# A nanobody against a nucleotidyltransferase domain

A phenylalanine stood out from a helix of the target, with an isoleucine beside it and a strand bearing leucine and aspartate nearby. This was the site addressed by a nanobody on a bacterial polymerase beta nucleotidyltransferase domain-containing protein.

The target: MKGSQAKILEKSRPQTSVLDYSREELVALLREKLAAHPDVVQAFLHGSVAGGRAGAWSDLDLIIVARTAEPFIERARAFFNILEIGIPADILVYTPDEFAAMRALTTGFWKGFRENHIQLV

The starting nanobody: QVQLVETGGGLVQAGGSLRLSCAASGNVFGIMLMGWYRQAPGKQRELVAAIFDAGVPNYADSVQGRFTISRDNAKNAVYLQMNSLTPEDTAVYFCNAAKFNEYRRGSPDVYWGQGTQVTVSS

Folding the sequences together gives this model.
Amino acid sequence: MKGSQAKILEKSRPQTSVLDYSREELVALLREKLAAHPDVVQAFLHGSVAGGRAGAWSDLDLIIVARTAEPFIERARAFFNILEIGIPADILVYTPDEFAAMRALTTGFWKGFRENHIQLV
Amino acid sequence: QVQLVETGGGLVQAGGSLRLSCAASGNVFGIMLMGWYRQAPGKQRELVAAIFDAGVPNYADSVQGRFTISRDNAKNAVYLQMNSLTPEDTAVYFCNAAKFNEYRRGSPDVYWGQGTQVTVSS
């Protein structure tokens, strides 16, 4: 009983949450971090935060479109300065040609992206 | 979770061709990228080619124009046609896959095959 309540209380919210910010504040923080990356041509916040369904534990779901020669699986680490905001982030980085092809897909992920996103860059 | 099985490696003369195949099995929903890396003795593993589920390929400069990657999404399989092979292409070739995982924070989950040897004799 006590362990369950203590565990529940310990998981009630994170130290830093998307709910601590207005939308304008989050966009400004993200734009500041993205400004360090001149290779970025577009960037988007999507997922629950962009859709207005964020909870205390929600991640920042980001799609970054950048000119890069790096393999896909290596690209996200260049953008880990974003994590300095203190909110976990799910970072996917595409080249412009990749993004153009991927955004046309009819899968649930890309349908959701087209329906709800905030352009940051 | 995801198992990757490579086939098609072997010994070939310089100037020859090989076709590698890789099939994914297990929890294959959400695989967004499949591809091939290679590792020669004493060298770091390097990207050879990769292809997104949208069909967009990426190639290392060293193989551009000689290798062709293709993908069968229905079979969760990826293929590498290797033409005009040289001894510098000798390596263990690893299939890989990147998968979006709803539990993930940060980078996609990455899976690797056991590797298949390709040897190009002069």

All structures and outcomes here were computed, and none was checked by experiment. Numbering is sequential along each chain, without an antibody numbering scheme.

That phenylalanine was the target's Phe72, initially covered by the nanobody's Met32, Leu33 and Phe52. Each candidate was compared with its parent, the best design up to that point. Mutated residues are always the nanobody's, and the partners they touch are the target's.

## CDR3 along the strand

The first candidate had serine in place of Phe100, and the predicted effect was positive. The phenylalanine had rested on the target's Leu92 and Phe109, whereas serine found no steady partner. The nanobody's Arg104 also lost its salt bridge to Asp90. These losses did not explain the gain, but the candidate became the parent.

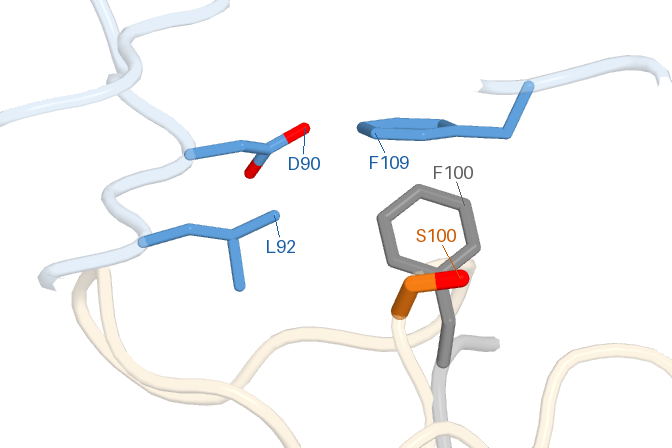
Serine (orange) in place of Phe100 (gray), with the target's Asp90, Leu92 and Phe109 (blue). Throughout, dashed lines are the polar contacts of just the one model drawn; the description keeps to bonds found in a majority of the models.

With leucine in place of Tyr103 and proline in place of Gly106, the modelled interaction got much weaker. The tyrosine had lain against Asp90 and Leu92, while leucine only grazed Asp59. Proline met Phe80 but lost glycine's backbone hydrogen bond to Ile91. Proline has no amide hydrogen to donate, which may have mattered, though either mutation could have been responsible.

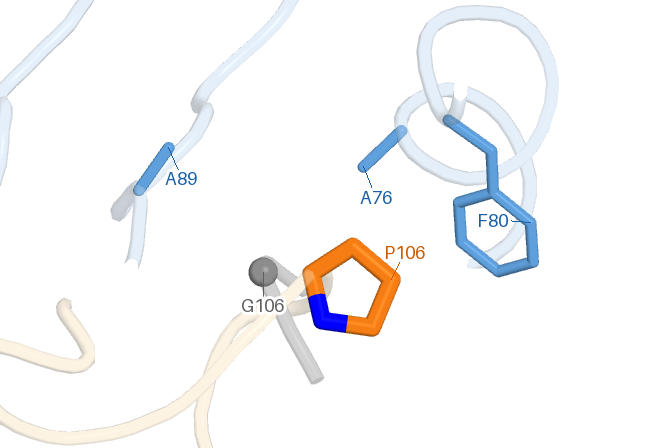
Proline in place of Gly106, with the target's Ala76, Phe80 and Ala89.

## The surface facing the helices

Next came valine in place of Met32, valine in place of Asp53 and methionine in place of Ala98. This candidate was predicted to bind far more weakly, and no reliable pose emerged. Met32 had touched Phe72 and Leu92, Asp53 had brushed Met102 and Leu105, and Ala98 had just reached Phe72 and Ile73. Shortening one side chain near Phe72 while lengthening another may have spoiled the fit.

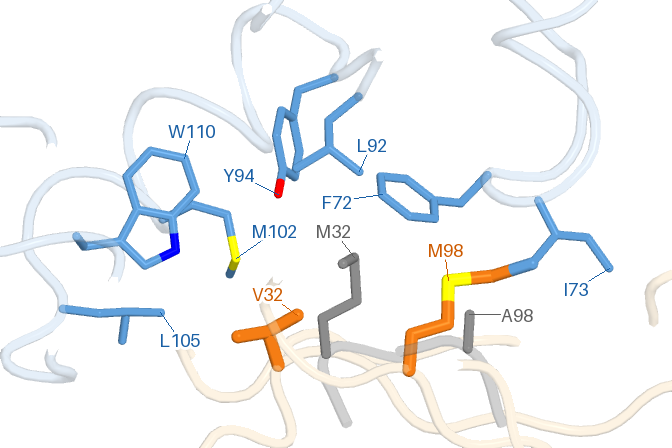
Valine in place of Met32 and methionine in place of Ala98, with target residues including Phe72, Ile73 and Leu92.

Isoleucine in place of Leu33, threonine in place of Phe52 and isoleucine in place of Val110 had a strongly negative predicted effect. The complex could not be modelled with confidence. Leu33 had covered Phe72, Val110 had covered Ile73, and Phe52 had spanned Phe72, Tyr94, Glu98 and Met102. Threonine was probably too small for that span, though it was never tried alone.

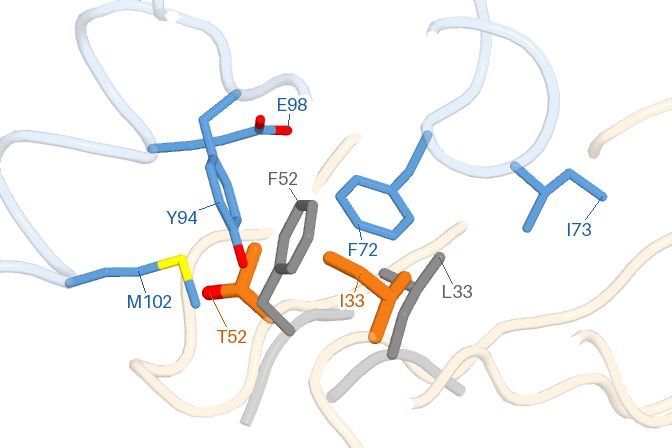
Threonine in place of Phe52 and isoleucine in place of Leu33, with target residues including Phe72, Tyr94 and Met102.

Another candidate combined valine in place of Leu33, methionine in place of Ala98 and leucine in place of Val110. Its modelled interaction was much weaker, again without a dependable pose. All the replacements were hydrophobic, like the originals facing Phe72 and Ile73, so shape seemed to matter as well as greasiness.

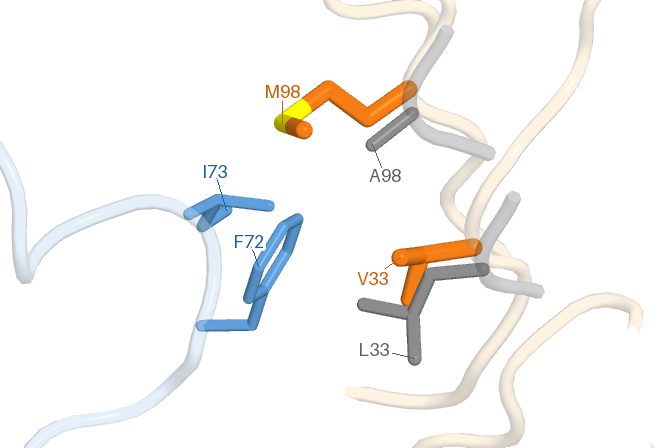
Methionine in place of Ala98 and valine in place of Leu33, with the target's Phe72 and Ile73.

Lysine in place of Phe52, on its own, was predicted to weaken binding sharply. The pose became uncertain. Although the target's Glu98 offered an opposite charge, a flexible, charged chain was presumably a poor substitute for a ring among Phe72, Tyr94 and Met102.

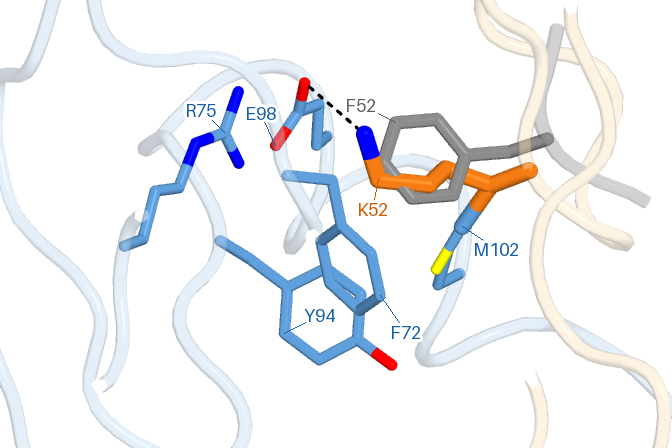
Lysine in place of Phe52, with target residues including Phe72, Tyr94, Glu98 and Met102.

For tryptophan in place of Phe52 together with tryptophan in place of Tyr103, the predicted effect was strongly negative. No trustworthy pose remained. The larger rings may not have fitted, either in the hollow beside Phe72 or over Asp90 and Leu92.

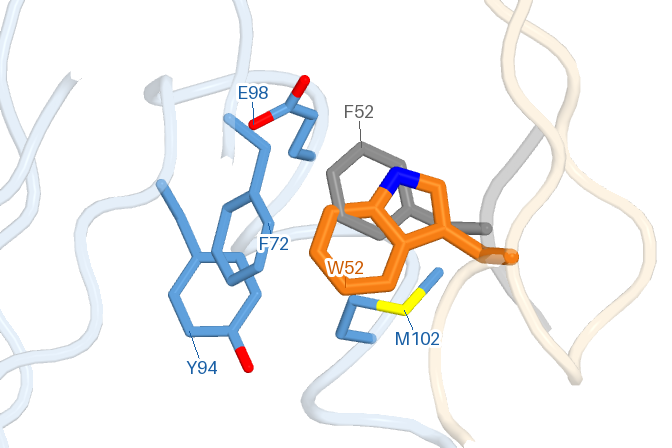
Tryptophan in place of Phe52, with the target's Phe72, Tyr94, Glu98 and Met102.

## CDR3 between helix and strand

Isoleucine in place of Val110, now alone, made the modelled interaction much weaker. Both side chains touched Ile73, so the contacts left the loss unexplained. Space may have been tight, as every candidate with a larger residue here fared badly. The parent still carried only the Ser100 mutation.

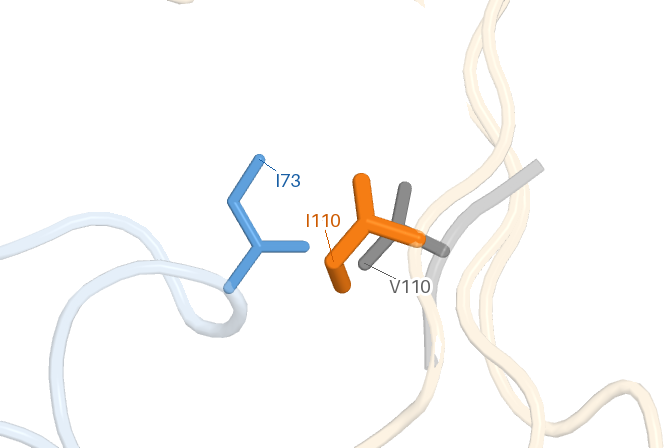
Isoleucine in place of Val110, with the target's Ile73.

With leucine in place of Pro108, the nanobody was predicted to bind more weakly. Leucine kept proline's contacts with Phe72 and Leu92 and added Ile73, but the nanobody's Gly106 lost its backbone bond to Ile91. In this parent, the extra packing may not have paid for a disturbed loop.

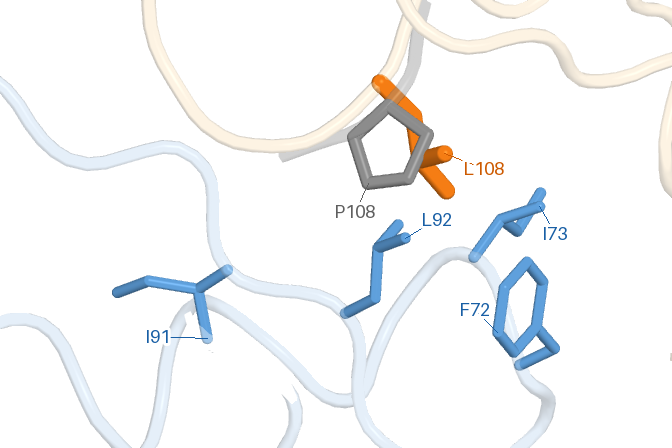
Leucine in place of Pro108, with the target's Phe72, Ile73, Ile91 and Leu92.

The following candidate had aspartate in place of Gly30, phenylalanine in place of Ser100 and leucine in place of Pro108. The modelled interaction got stronger, and this became the parent. Position 30 had no steady contact before or after, the restored Phe100 met Phe109, and Leu108 lay on Phe72 and Leu92. As the pose shifted, the nanobody's Met32 traded Leu92 for Tyr94, and its Arg104 regained the salt bridge to Asp90.

The backbone bond to Ile91 was lost here too, so that loss did not always mean a worse design. No single mutation could take the credit, and the effect of Leu108 or Phe100 apparently depended on its company.

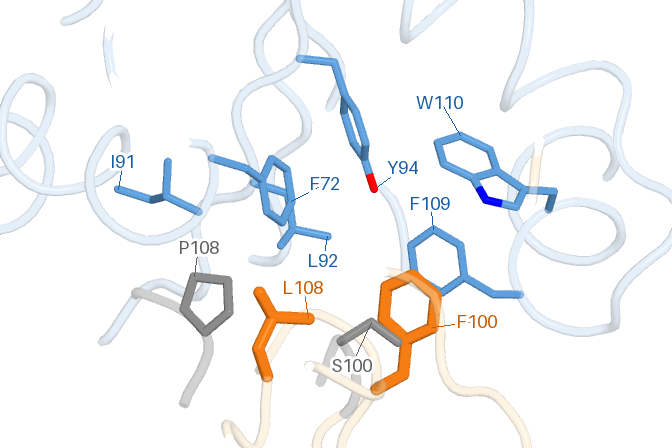
Leucine in place of Pro108 and phenylalanine in place of Ser100, with target residues including Phe72, Leu92 and Phe109.

Serine in place of Gly106 and phenylalanine in place of Leu108 gave a candidate predicted to bind more tightly. Glycine had only skimmed His46, Asp61, Asp90 and Leu92. Serine hydrogen-bonded to His46, settled against the others and restored the backbone bond to Ile91. Phe108 reached Ile73 as well as Phe72 and Leu92. Elsewhere in the nanobody, Ser107 gained contact with Asp90 and Met32 left Tyr94.

A small polar residue plausibly suited the histidine and aspartates, and a ring the hydrophobic patch, though their contributions were not separated. Both were carried forward in the new parent.

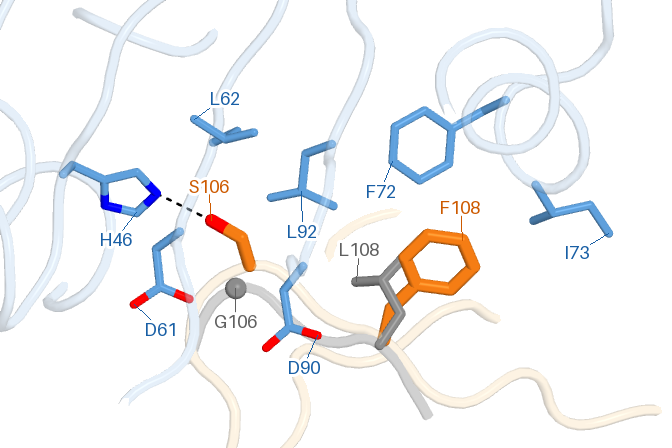
Serine in place of Gly106 and phenylalanine in place of Leu108, with target residues including His46, Asp61, Phe72 and Leu92.

## CDR2 and CDR3 at the edges of the site

Tryptophan in place of Ala54 had a large negative predicted effect. It kept alanine's contacts with Ala101, Met102 and Leu105 and added Tyr94, but the nanobody's Phe52 lost Met102. The bulky ring seemed to gain its place at a neighbor's expense.

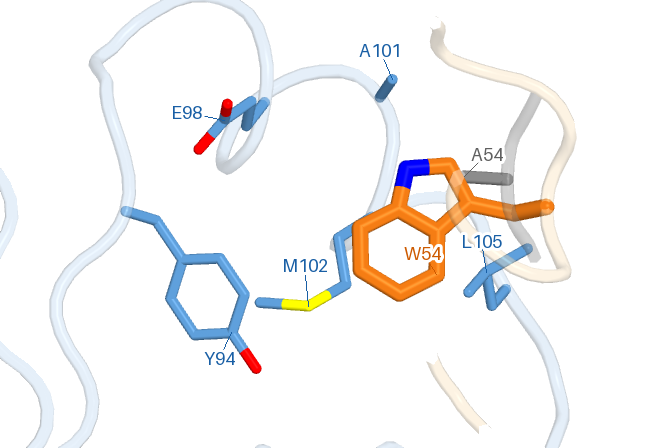
Tryptophan in place of Ala54, with target residues including Tyr94, Ala101, Met102 and Leu105.

The modelled interaction got much weaker with leucine in place of Val56, leucine in place of Phe100 and methionine in place of Arg105. Leu56 sat against Glu98 and Ala101, which valine had hardly touched. Leu100 and Met105 both kept Phe109, but gave up Leu92 and His46 respectively. The nanobody's Ser106 switched its hydrogen bond from His46 to Asp61 and left Asp90, while its Asn58 lost a hydrogen bond to Glu98. The damage could not be assigned to one mutation.

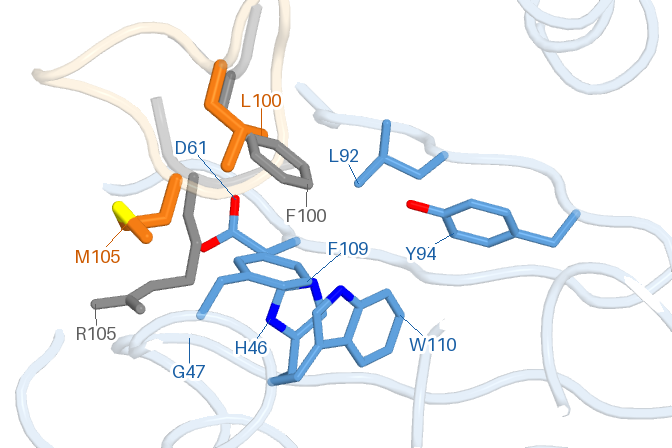
Leucine in place of Phe100 and methionine in place of Arg105, with target residues including His46, Leu92 and Phe109.

With phenylalanine in place of Ser106, the predicted effect was negative. The ring lay against His46, Gly47, Asp61 and Phe109, without serine's hydrogen bonds to His46 and Ile91. Bulk apparently did not make up for a close polar fit.

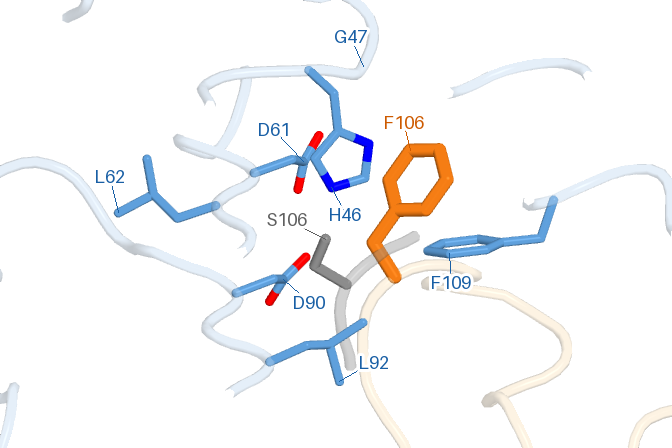
Phenylalanine in place of Ser106, with target residues including His46, Gly47, Asp61 and Phe109.

Aspartate in place of Asn58 left predicted binding essentially unchanged. A hydrogen bond to Glu98 gave way to like charges close together, which would normally be unfavorable. That bond perhaps contributed little, and the parent kept its asparagine.

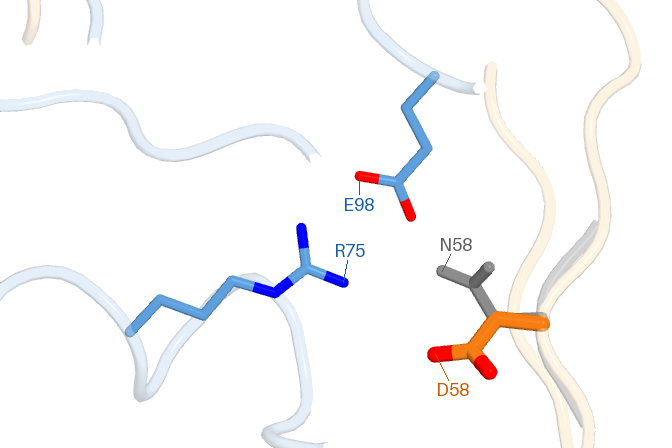
Aspartate in place of Asn58, with the target's Arg75 and Glu98.

A candidate with tyrosine in place of Met32, methionine in place of Phe100 and proline in place of Ser106 was predicted to bind far more weakly. Tyr32 still touched Phe72, and Met100 kept Phe109 but lost Leu92. Pro106 merely brushed Asp90, with the hydrogen bonds to His46 and Ile91 gone. This echoed the earlier proline here, although neither was tested alone.

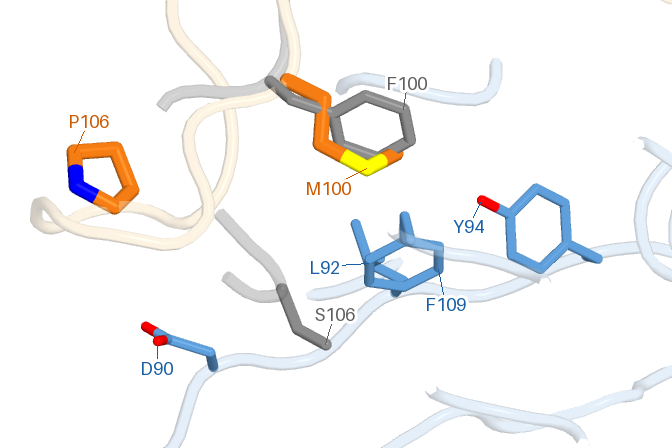
Proline in place of Ser106 and methionine in place of Phe100, with the target's Asp90, Leu92, Tyr94 and Phe109, and the old binder laid onto the new pose.

## The whole interface

The best design had aspartate in place of Gly30, serine in place of Gly106 and phenylalanine in place of Pro108, with position 100 back to phenylalanine. It was predicted to bind far more tightly than the start, through a confidently modelled interface.

Its sequence: QVQLVETGGGLVQAGGSLRLSCAASGNVFDIMLMGWYRQAPGKQRELVAAIFDAGVPNYADSVQGRFTISRDNAKNAVYLQMNSLTPEDTAVYFCNAAKFNEYRRSSFDVYWGQGTQVTVSS

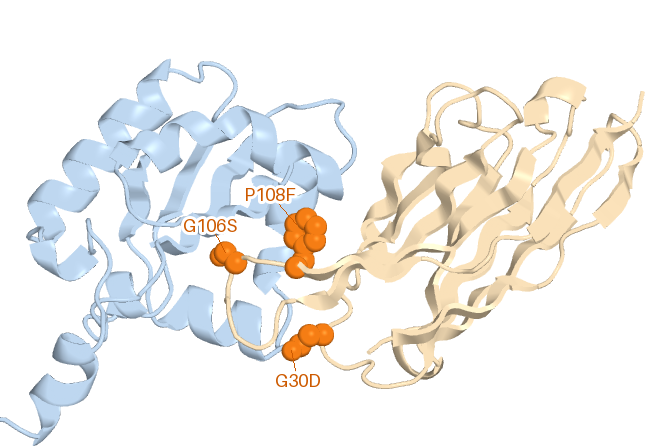
The final complex, with the target pale blue, the nanobody pale orange and side chains that differ from the start as orange spheres.

The predictions favored a closely fitted hydrophobic cover over the target's Phe72, Ile73 and Leu92. In the nanobody, this meant Met32, Leu33, phenylalanines at 52 and 108, and valine at 110, supported by the framework's Tyr37 and Trp112. Phe100 reached the target's Phe109 in the best design, although serine had done better there in the starting one.

On the polar side, the favored design used a small hydrogen-bonding residue at 106, facing the target's His46 and Ile91. Its Arg104 paired with the target's Asp59 and Asp90, and its Arg105 lay against His46 and Phe109.

The predictions argued against lysine at 52, tryptophan in place of the small Ala54, anything larger than valine at 110, and phenylalanine or probably proline at 106. They favored hydrophobic side chains sized to the available space, since extra contact alone did not ensure a gain.